Researcher: The target is a cytoplasmic protein from Pseudomonadota, possibly just one domain of it: MPIFRLTIRHDDQLLGHFESDLPAALQAIRKIAASLSASGYSLDLLVAHSERRLLETGPDGVRMISREPLFAPAPLEQYLDSAP

The starting binder is a nanobody, numbered sequentially along its chain: EVQLLESGGGLVQAGDSLRLSCAASGRTSSLAAAGWFRQAPGKEREFVAAIRWGTGNTYYADSVKGRFTISRDNAKNTVYLQMNSLKPEDTAIYYCAAKVYFSRSLYRYQGSYKYWGQGTQVTVSS

Backbone model:
């Protein structure tokens, strides 16, 4: 299941991002991105199809400490213009 | 849906000026930006200029800075490209384009533009 991250900037200043891996993630991002673009913000979409796992080795074996999604740039229009 | 219609192209001499127009119709309130690209024979289509639909911020390719001006008439939903001090290397088909989402890193990339006109030929003779 991919994770989507919409990065939000204004006047070259990073303000934050919206992330979702829910089934309706692209639908939500489409609405948010359209509204923010109309209000003068700059947007970039990143998608993570895979993850890097951070593991800890101990006497009783290997434990997974965390998941790190591997985000890569994605064209907004490719993902948002083709969705119903 | 947005339709774009270019006009104003033609044959001029080096040093002349031309103004291109791009009339937008349909759901133009959904646009975040509009701009111009050009394609010379045997070359890839390249970014020329863009303007933010709401804020009016403008962006230019280095090759046209100081000579070309992009502007927008809010009442007519029309984008203009004023081309001054034209050179033979400005010869190209000029395309109007528009997009719904704005990215500072992608506004020069033609693949980020959803709507396109059919193009207008500008030919600059020496």
């Amino acid at each position: 299941m991919p994770i989507f991250r919409l990065t939000i900037r204004h006047d070259d200043q990073l303000l934050g991002h919206f992330e979702s891996d829910l089934p309706a993630a692209l639908q939500a991002i489409r609405k948010i991105a359209a509204s923010l673009s109309a209000s003068g913000y700059s947007l970039d979409l990143l998608v993570a199809h895979s993850e890097r796992r951070l593991l800890e080795t101990g006497p009783d074996g290997v434990r997974m400490i965390s998941r790190e999604p591997l985000f890569a740039p994605a064209p907004l229009e490719q993902y948002l213009d083709s969705a119903p | 849906e947005v339709q774009l219609l270019e006009s104003g192209g033609g044959l001029v001499q080096a040093g002349d000026s031309l103004r291109l127009s791009c009339a937008a119709s349909g759901r133009t309130s959904s646009l975040a930006a509009a701009g111009w690209f050009r394609q010379a024979p045997g070359k890839e289509r390249e970014f020329v200029a863009a303007i933010r639909w709401g804020t009016g911020n403008t962006y230019y390719a280095d090759s046209v800075k100081g000579r070309f001006t992009i502007s927008r008439d809010n009442a007519k939903n029309t984008v203009y490209l004023q081309m001054n001090s034209l050179k033979p290397e400005d010869t190209a088909i000029y395309y109007c384009a528009a997009k719904v989402y704005f990215s500072r890193s992608l506004y020069r990339y033609q693949g980020s533009y959803k709507y396109w006109g059919q193009g207008t030929q500008v030919t600059v003779s020496s």

Modeller: All structures and binding outcomes here are computed predictions, not measurements.

Researcher: The binder's Arg52, in CDR2, hydrogen-bonds to the target backbone at Ser37, Gly40 and Tyr41. Does R52M reduce predicted affinity?

Modeller: Yes, it does, so the starting design remains the current lead. The variant has no reliable pose. Methionine cannot replace those bonds, and this design may have nothing to compensate.

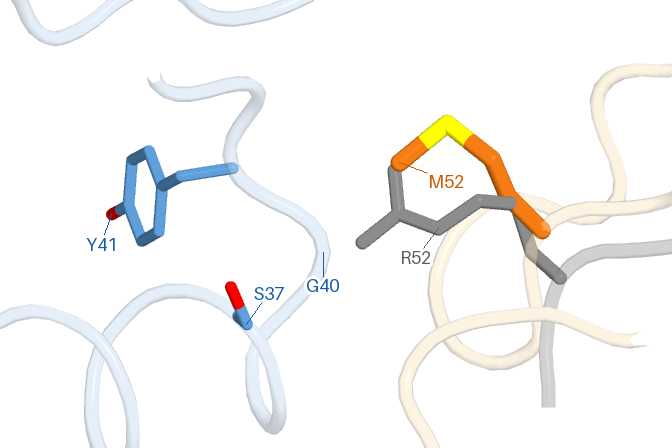
R52M beside target Ser37, Gly40 and Tyr41, with the old side chain gray, the new one orange and target residues blue. In every panel, a dashed line is a polar contact in that particular model; the description keeps to bonds found in a majority of the models.

Researcher: Would R52N, at that same backbone contact, tighten or loosen the modelled grip?

Modeller: Neither, likely, so the lead stays. Asn52 only grazes target Gly40, but the binder's Thr55 now rests against it, perhaps offsetting the lost bonds.

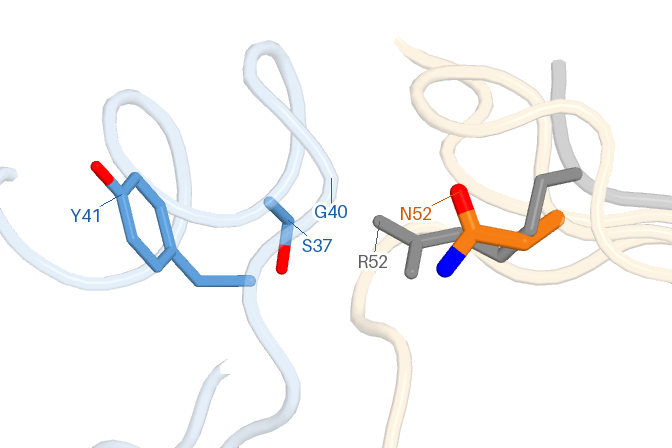
R52N near target Ser37, Gly40 and Tyr41.

Researcher: Binder Gly54 has no steady contact, and Val100, in CDR3, brushes target Ser37. Before I order G54V with V100R, do they hurt predicted binding?

Modeller: No, they help, and this becomes the current lead. Val54 skims target Ala38, while Arg100 skims Ser37 and Asp81. Positive charge near that aspartate may contribute, but such light contacts explain little, and neither mutation can take sole credit.

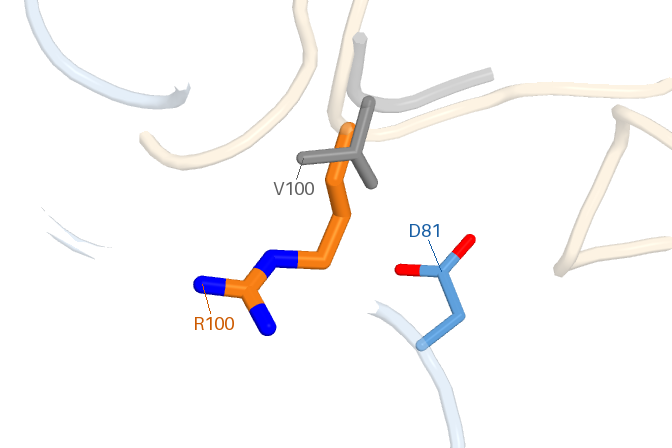
V100R with target Asp81.

Researcher: Binder Lys99 forms a salt bridge with target Glu77. Does K99A reduce the computed affinity?

Modeller: No, it leaves it about as is, and we keep lysine. The pose shifts: binder Arg100 engages Glu77 and Ser37, while Arg52 and Tyr101 give up some contacts. Gains and losses seem to cancel.

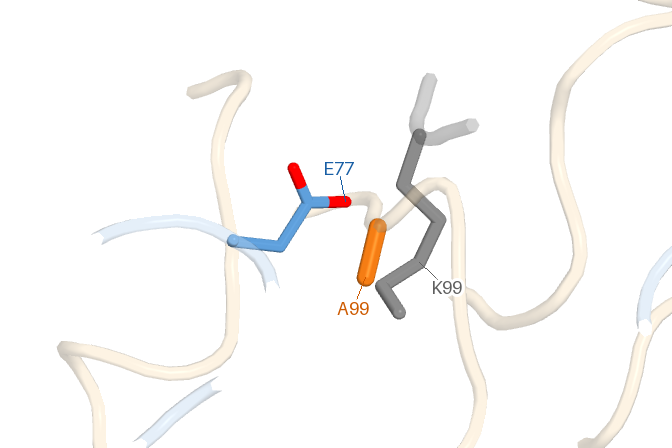
K99A beside target Glu77.

Researcher: Binder Ser103 hydrogen-bonds to target Leu43 and Asp44. Its neighbour Arg104 forms a salt bridge with Asp12 and a backbone bond to Ser42. Would S103Y with R104N tighten or loosen the grip?

Modeller: Loosen it greatly, by prediction, so both are dropped. No convincing pose emerges. Tyrosine may crowd the serine's site, and asparagine lacks the charge for Asp12; either could be responsible.

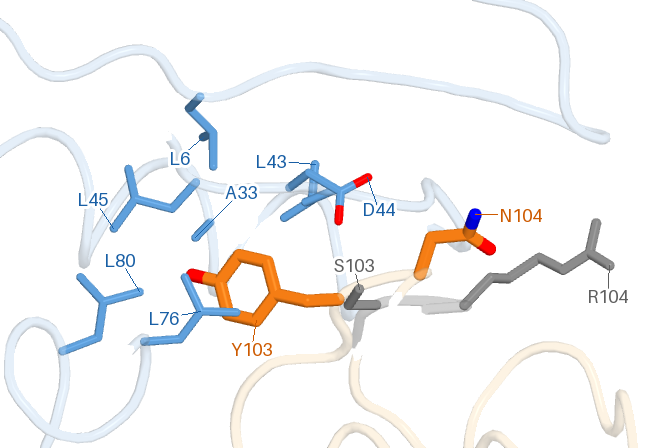
S103Y and R104N, with target residues including Leu43, Asp44 and Leu76.

Researcher: Binder Tyr101 lies against the target's helices at Ala33, Ala34, Leu76, Glu77, Leu80 and Asp81. Before ordering Y101H with S103E, which replaces the serine bonded to Asp44, should I expect binding to suffer?

Modeller: Yes, it is predicted to suffer badly, and the lead stands. The pose is uncertain. Histidine offers that largely nonpolar patch less surface, and glutamate may be repelled by Asp44.

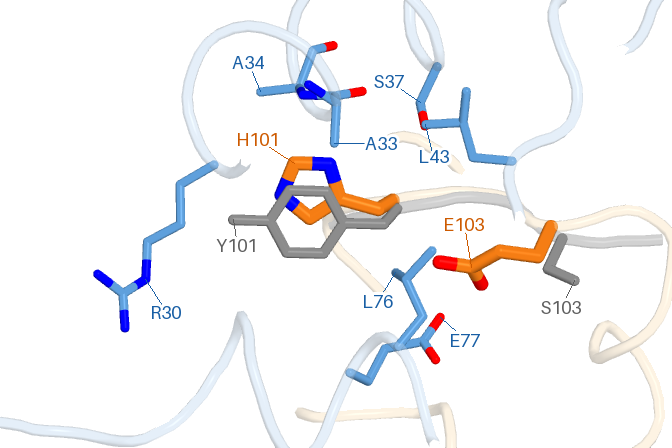
Y101H and S103E laid onto the earlier design's pose, near target Ala33, Leu43 and Leu76.

Researcher: At those same two sites, does Y101W with S103Y reduce predicted affinity?

Modeller: Yes, sharply, again with no dependable pose, so neither is kept. Both add bulk that may not fit. All these Ser103 replacements fare badly, suggesting a need for something small, though each comes with a second mutation.

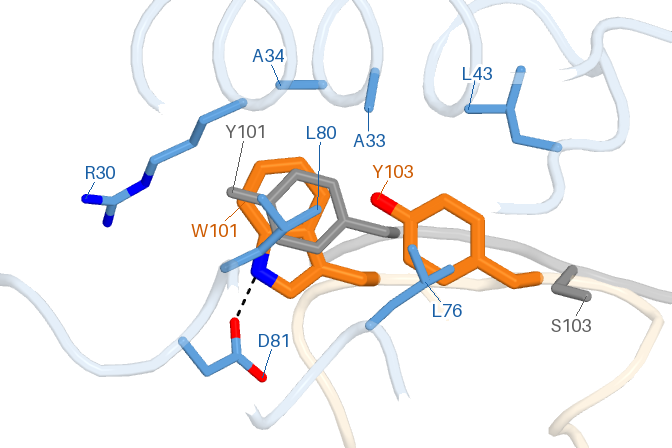
Y101W and S103Y among target residues including Ala33, Leu43 and Leu80.

Researcher: The current lead carries Val54 and Arg100, and its Arg52 still bonds to the target backbone around Gly40. Would R52M tighten or loosen the modelled grip here?

Modeller: Tighten it, giving a new lead. Binder Met52, Val54 and Thr55 gather against target Gly40, and Asn57 hydrogen-bonds to Asp11, although Ser103 loses its bonds and Tyr101 leaves Leu76. Glycine has no side chain, so neighbours can pack close to its backbone. Val54 may supply support that methionine lacked earlier.

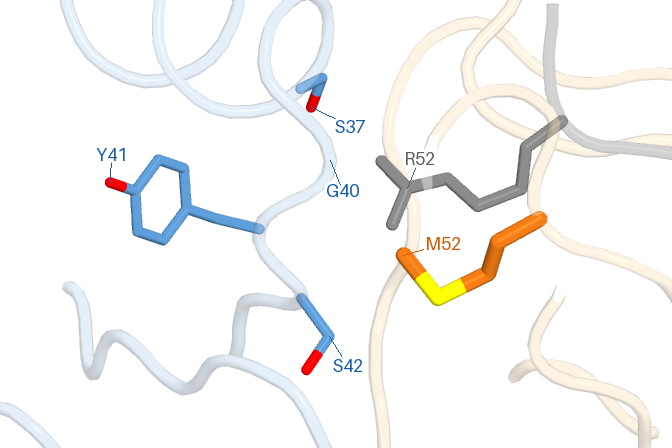
R52M with target Ser37, Gly40, Tyr41 and Ser42.

Researcher: In this lead, binder Lys99 both leans on target Glu77 and pairs with its charge. Before K99A goes on the order sheet, does it hurt predicted binding?

Modeller: No, it helps now, and we carry it forward. Ala99 still touches Glu77, while binder Arg100 gains a salt bridge and a backbone hydrogen bond to it. Met52 and Tyr101 shed some packing. Removing lysine probably lets arginine take over, a trade that pays only after R52M.

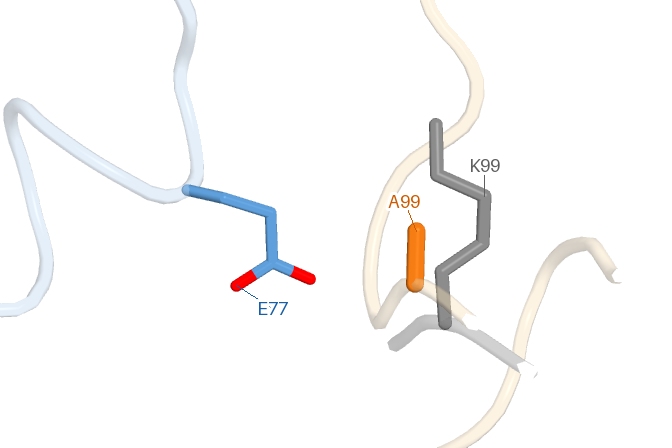
K99A next to target Glu77.

Researcher: Binder Phe102 rests on target Ser42 and bonds backbone to backbone with Leu43, while Leu106 touches Pro75. Does F102H with L106M reduce the computed affinity?

Modeller: Yes, greatly, so both are discarded. His102 keeps those contacts, and Met106 spreads across target Pro73, Ala74 and Pro75. Elsewhere, the binder loses some contact with Asp11, Asp12 and Glu77. The local contacts don't explain so large a drop.

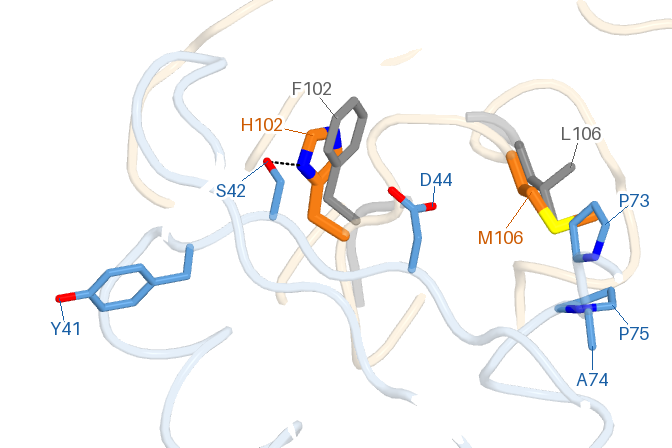
F102H and L106M with target Ser42, Asp44 and Pro73 to Pro75.

Researcher: Binder Ser105 hydrogen-bonds to target Asp44 through both backbone and side chain. Would S105R tighten or loosen the predicted grip?

Modeller: Loosen it greatly, so serine stays. Arg105 forms a salt bridge with Asp44 and reaches Pro73, but the serine's bonds disappear, as do CDR2 contacts from Val54 and Asn57. Short hydrogen bonds probably seat this loop better than a long, flexible charged side chain.

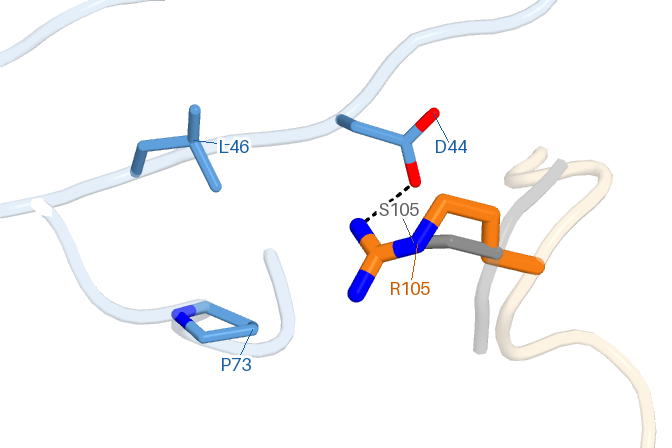
S105R beside target Asp44, Leu46 and Pro73.

Researcher: Before I order F102I, changing the binder ring that rests on target Ser42, is it expected to hurt binding?

Modeller: Yes, predicted binding suffers severely, and phenylalanine stays. There is no trustworthy pose. A flat ring may suit this strand better than branched isoleucine, which could also disturb the backbone pairing with Leu43.

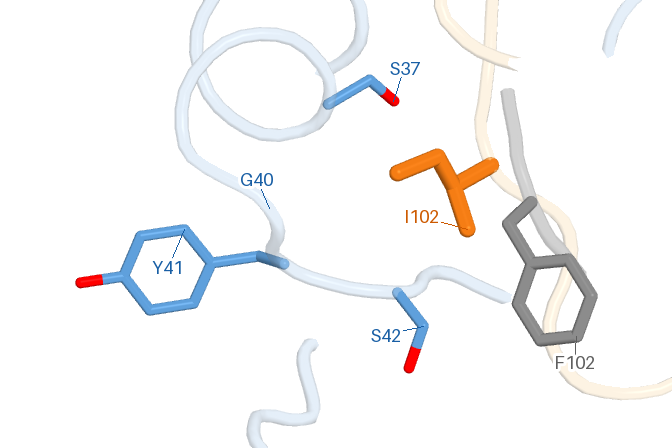
F102I near target Ser37, Gly40, Tyr41 and Ser42.

Researcher: Binder Met52 now sits against target Ser42. Does M52I reduce predicted affinity?

Modeller: No, it is about unchanged, and we retain methionine. Ile52 contacts Gly40 instead, and binder Arg104 loses its packing on Asp12. Either nonpolar side chain seems adequate here.

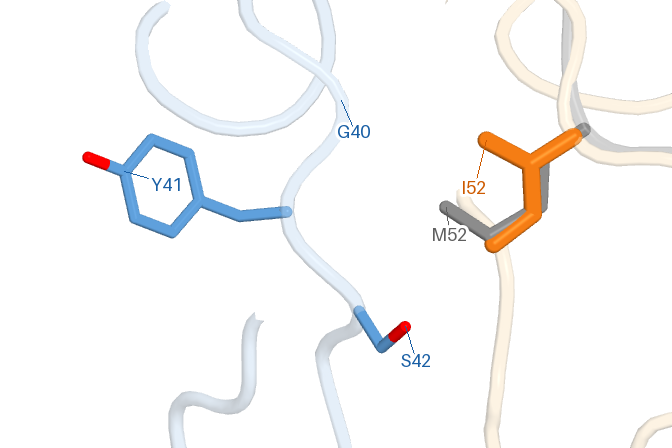
M52I with target Gly40, Tyr41 and Ser42.

Researcher: Binder Trp53 has no steady target contact, and Tyr109 lies on target Pro75. Would W53L with Y109G tighten or loosen the modelled grip?

Modeller: Tighten it, and both join the current lead. Neither new residue touches the target steadily, so contacts don't explain the gain. Removing bulky rings might let the loops settle more easily.

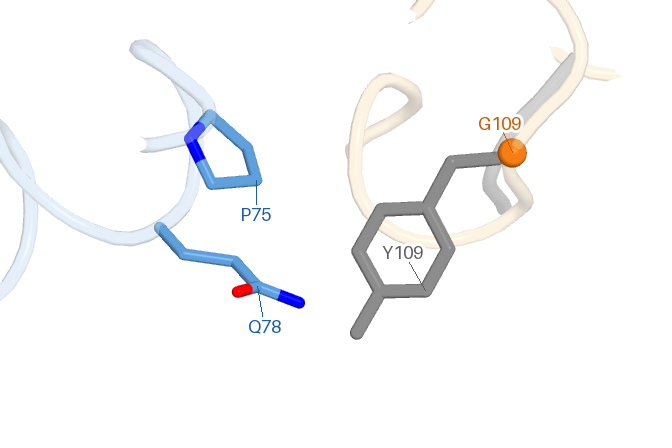
Y109G near target Pro75 and Gln78.

Researcher: Binder Val54 contacts target Gly40, and Ala99 contacts Glu77. Before I order V54G with A99K, do they hurt predicted binding?

Modeller: Yes, heavily, so the lead is unchanged. Lys99 regains its salt bridge, but Gly54 merely brushes target Ala38, and binder Asn57 and Tyr59 lose their hydrogen bonds to Asp11 and Asp12. The loops seem to return toward their earlier seating, though the two reversions can't be separated.

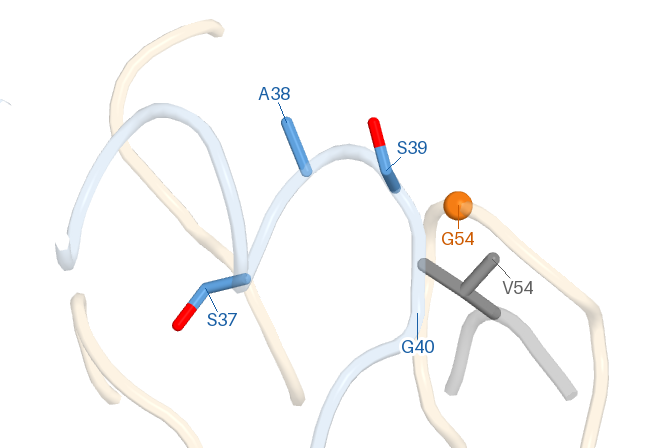
V54G near target Ser37 to Gly40.

Researcher: Binder Arg100 forms salt bridges with target Glu77 and Asp81, and Leu106 lies across Pro73 and Pro75. Does R100M with L106H reduce the computed affinity?

Modeller: Yes, it does, and neither is kept. Met100 preserves the backbone bond to Glu77 but has no charge for the salt bridges. His106 keeps only Pro73. Either loss could matter.

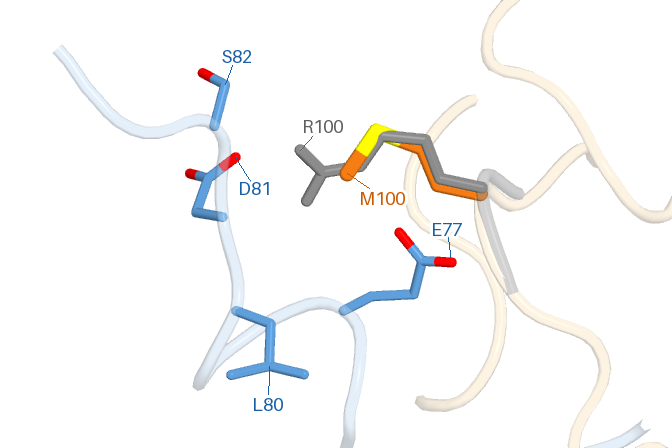
R100M with target Glu77, Leu80 and Asp81.

Researcher: Binder Tyr101 covers target Ala33, Leu76, Glu77 and Leu80, while Tyr113 just grazes Glu77. Would Y101R with Y113R tighten or loosen the predicted grip?

Modeller: Loosen it greatly, leaving no credible pose, so the lead stands. Despite the nearby acids, arginine probably fits poorly among the alanine and leucines, though Y113R may share the blame.

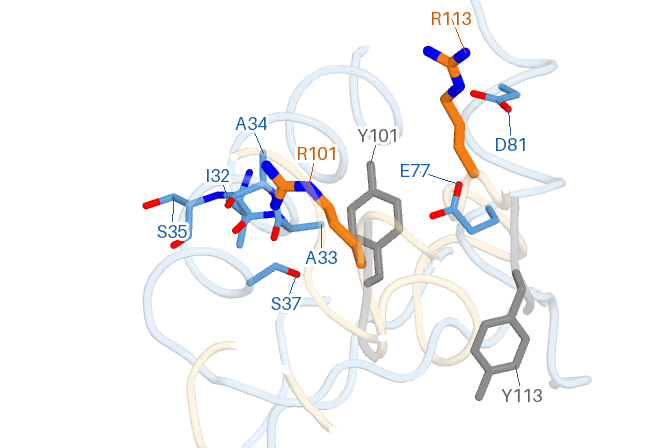
Y101R and Y113R laid onto the earlier design's pose, near target Ala33, Glu77 and Asp81.

Researcher: Which design is best overall?

Modeller: The one carrying R52M, W53L, G54V, K99A, V100R and Y109G. It is predicted to bind far better than the start, with a confidently modelled interface: EVQLLESGGGLVQAGDSLRLSCAASGRTSSLAAAGWFRQAPGKEREFVAAIMLVTGNTYYADSVKGRFTISRDNAKNTVYLQMNSLKPEDTAIYYCAAARYFSRSLYRGQGSYKYWGQGTQVTVSS

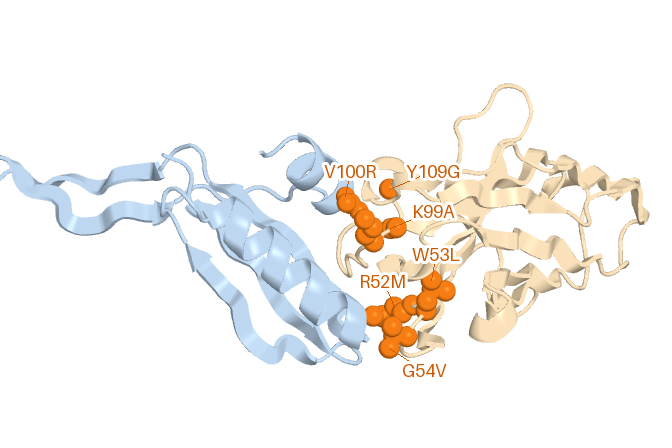
The final complex, with the target pale blue, the binder pale orange and side chains that differ from the start as orange spheres.

Researcher: What does this target want from a binder?

Modeller: The predictions favor a CDR3 that spans its strand and helices. Phe102 lays a ring on target Ser42 and pairs with Leu43's backbone. Small, polar Ser103 and Ser105 hydrogen-bond to Asp44. Tyr101 covers the nonpolar patch around Ala33, Leu76 and Leu80, and Leu106 lies over Pro73 and Pro75.

They favor positive charge where it meets the target's acids: binder Arg104 at Asp12, Lys114 at Asp81, and Arg100 at Glu77 and Asp81, with a small alanine beside it at 99. In CDR2, they favor nonpolar Met52 or Ile52 alongside Val54 near target Gly40 and Ser42, with polar Asn57 and Tyr59 reaching Asp11 and Asp12.

They argue against isoleucine at binder position 102 and arginine at 105. Replacing Tyr101 or enlarging Ser103 also looks risky, though that evidence comes from paired mutations. Avoid assuming that a new salt bridge helps, or that a mutation behaves alike once its neighbours change.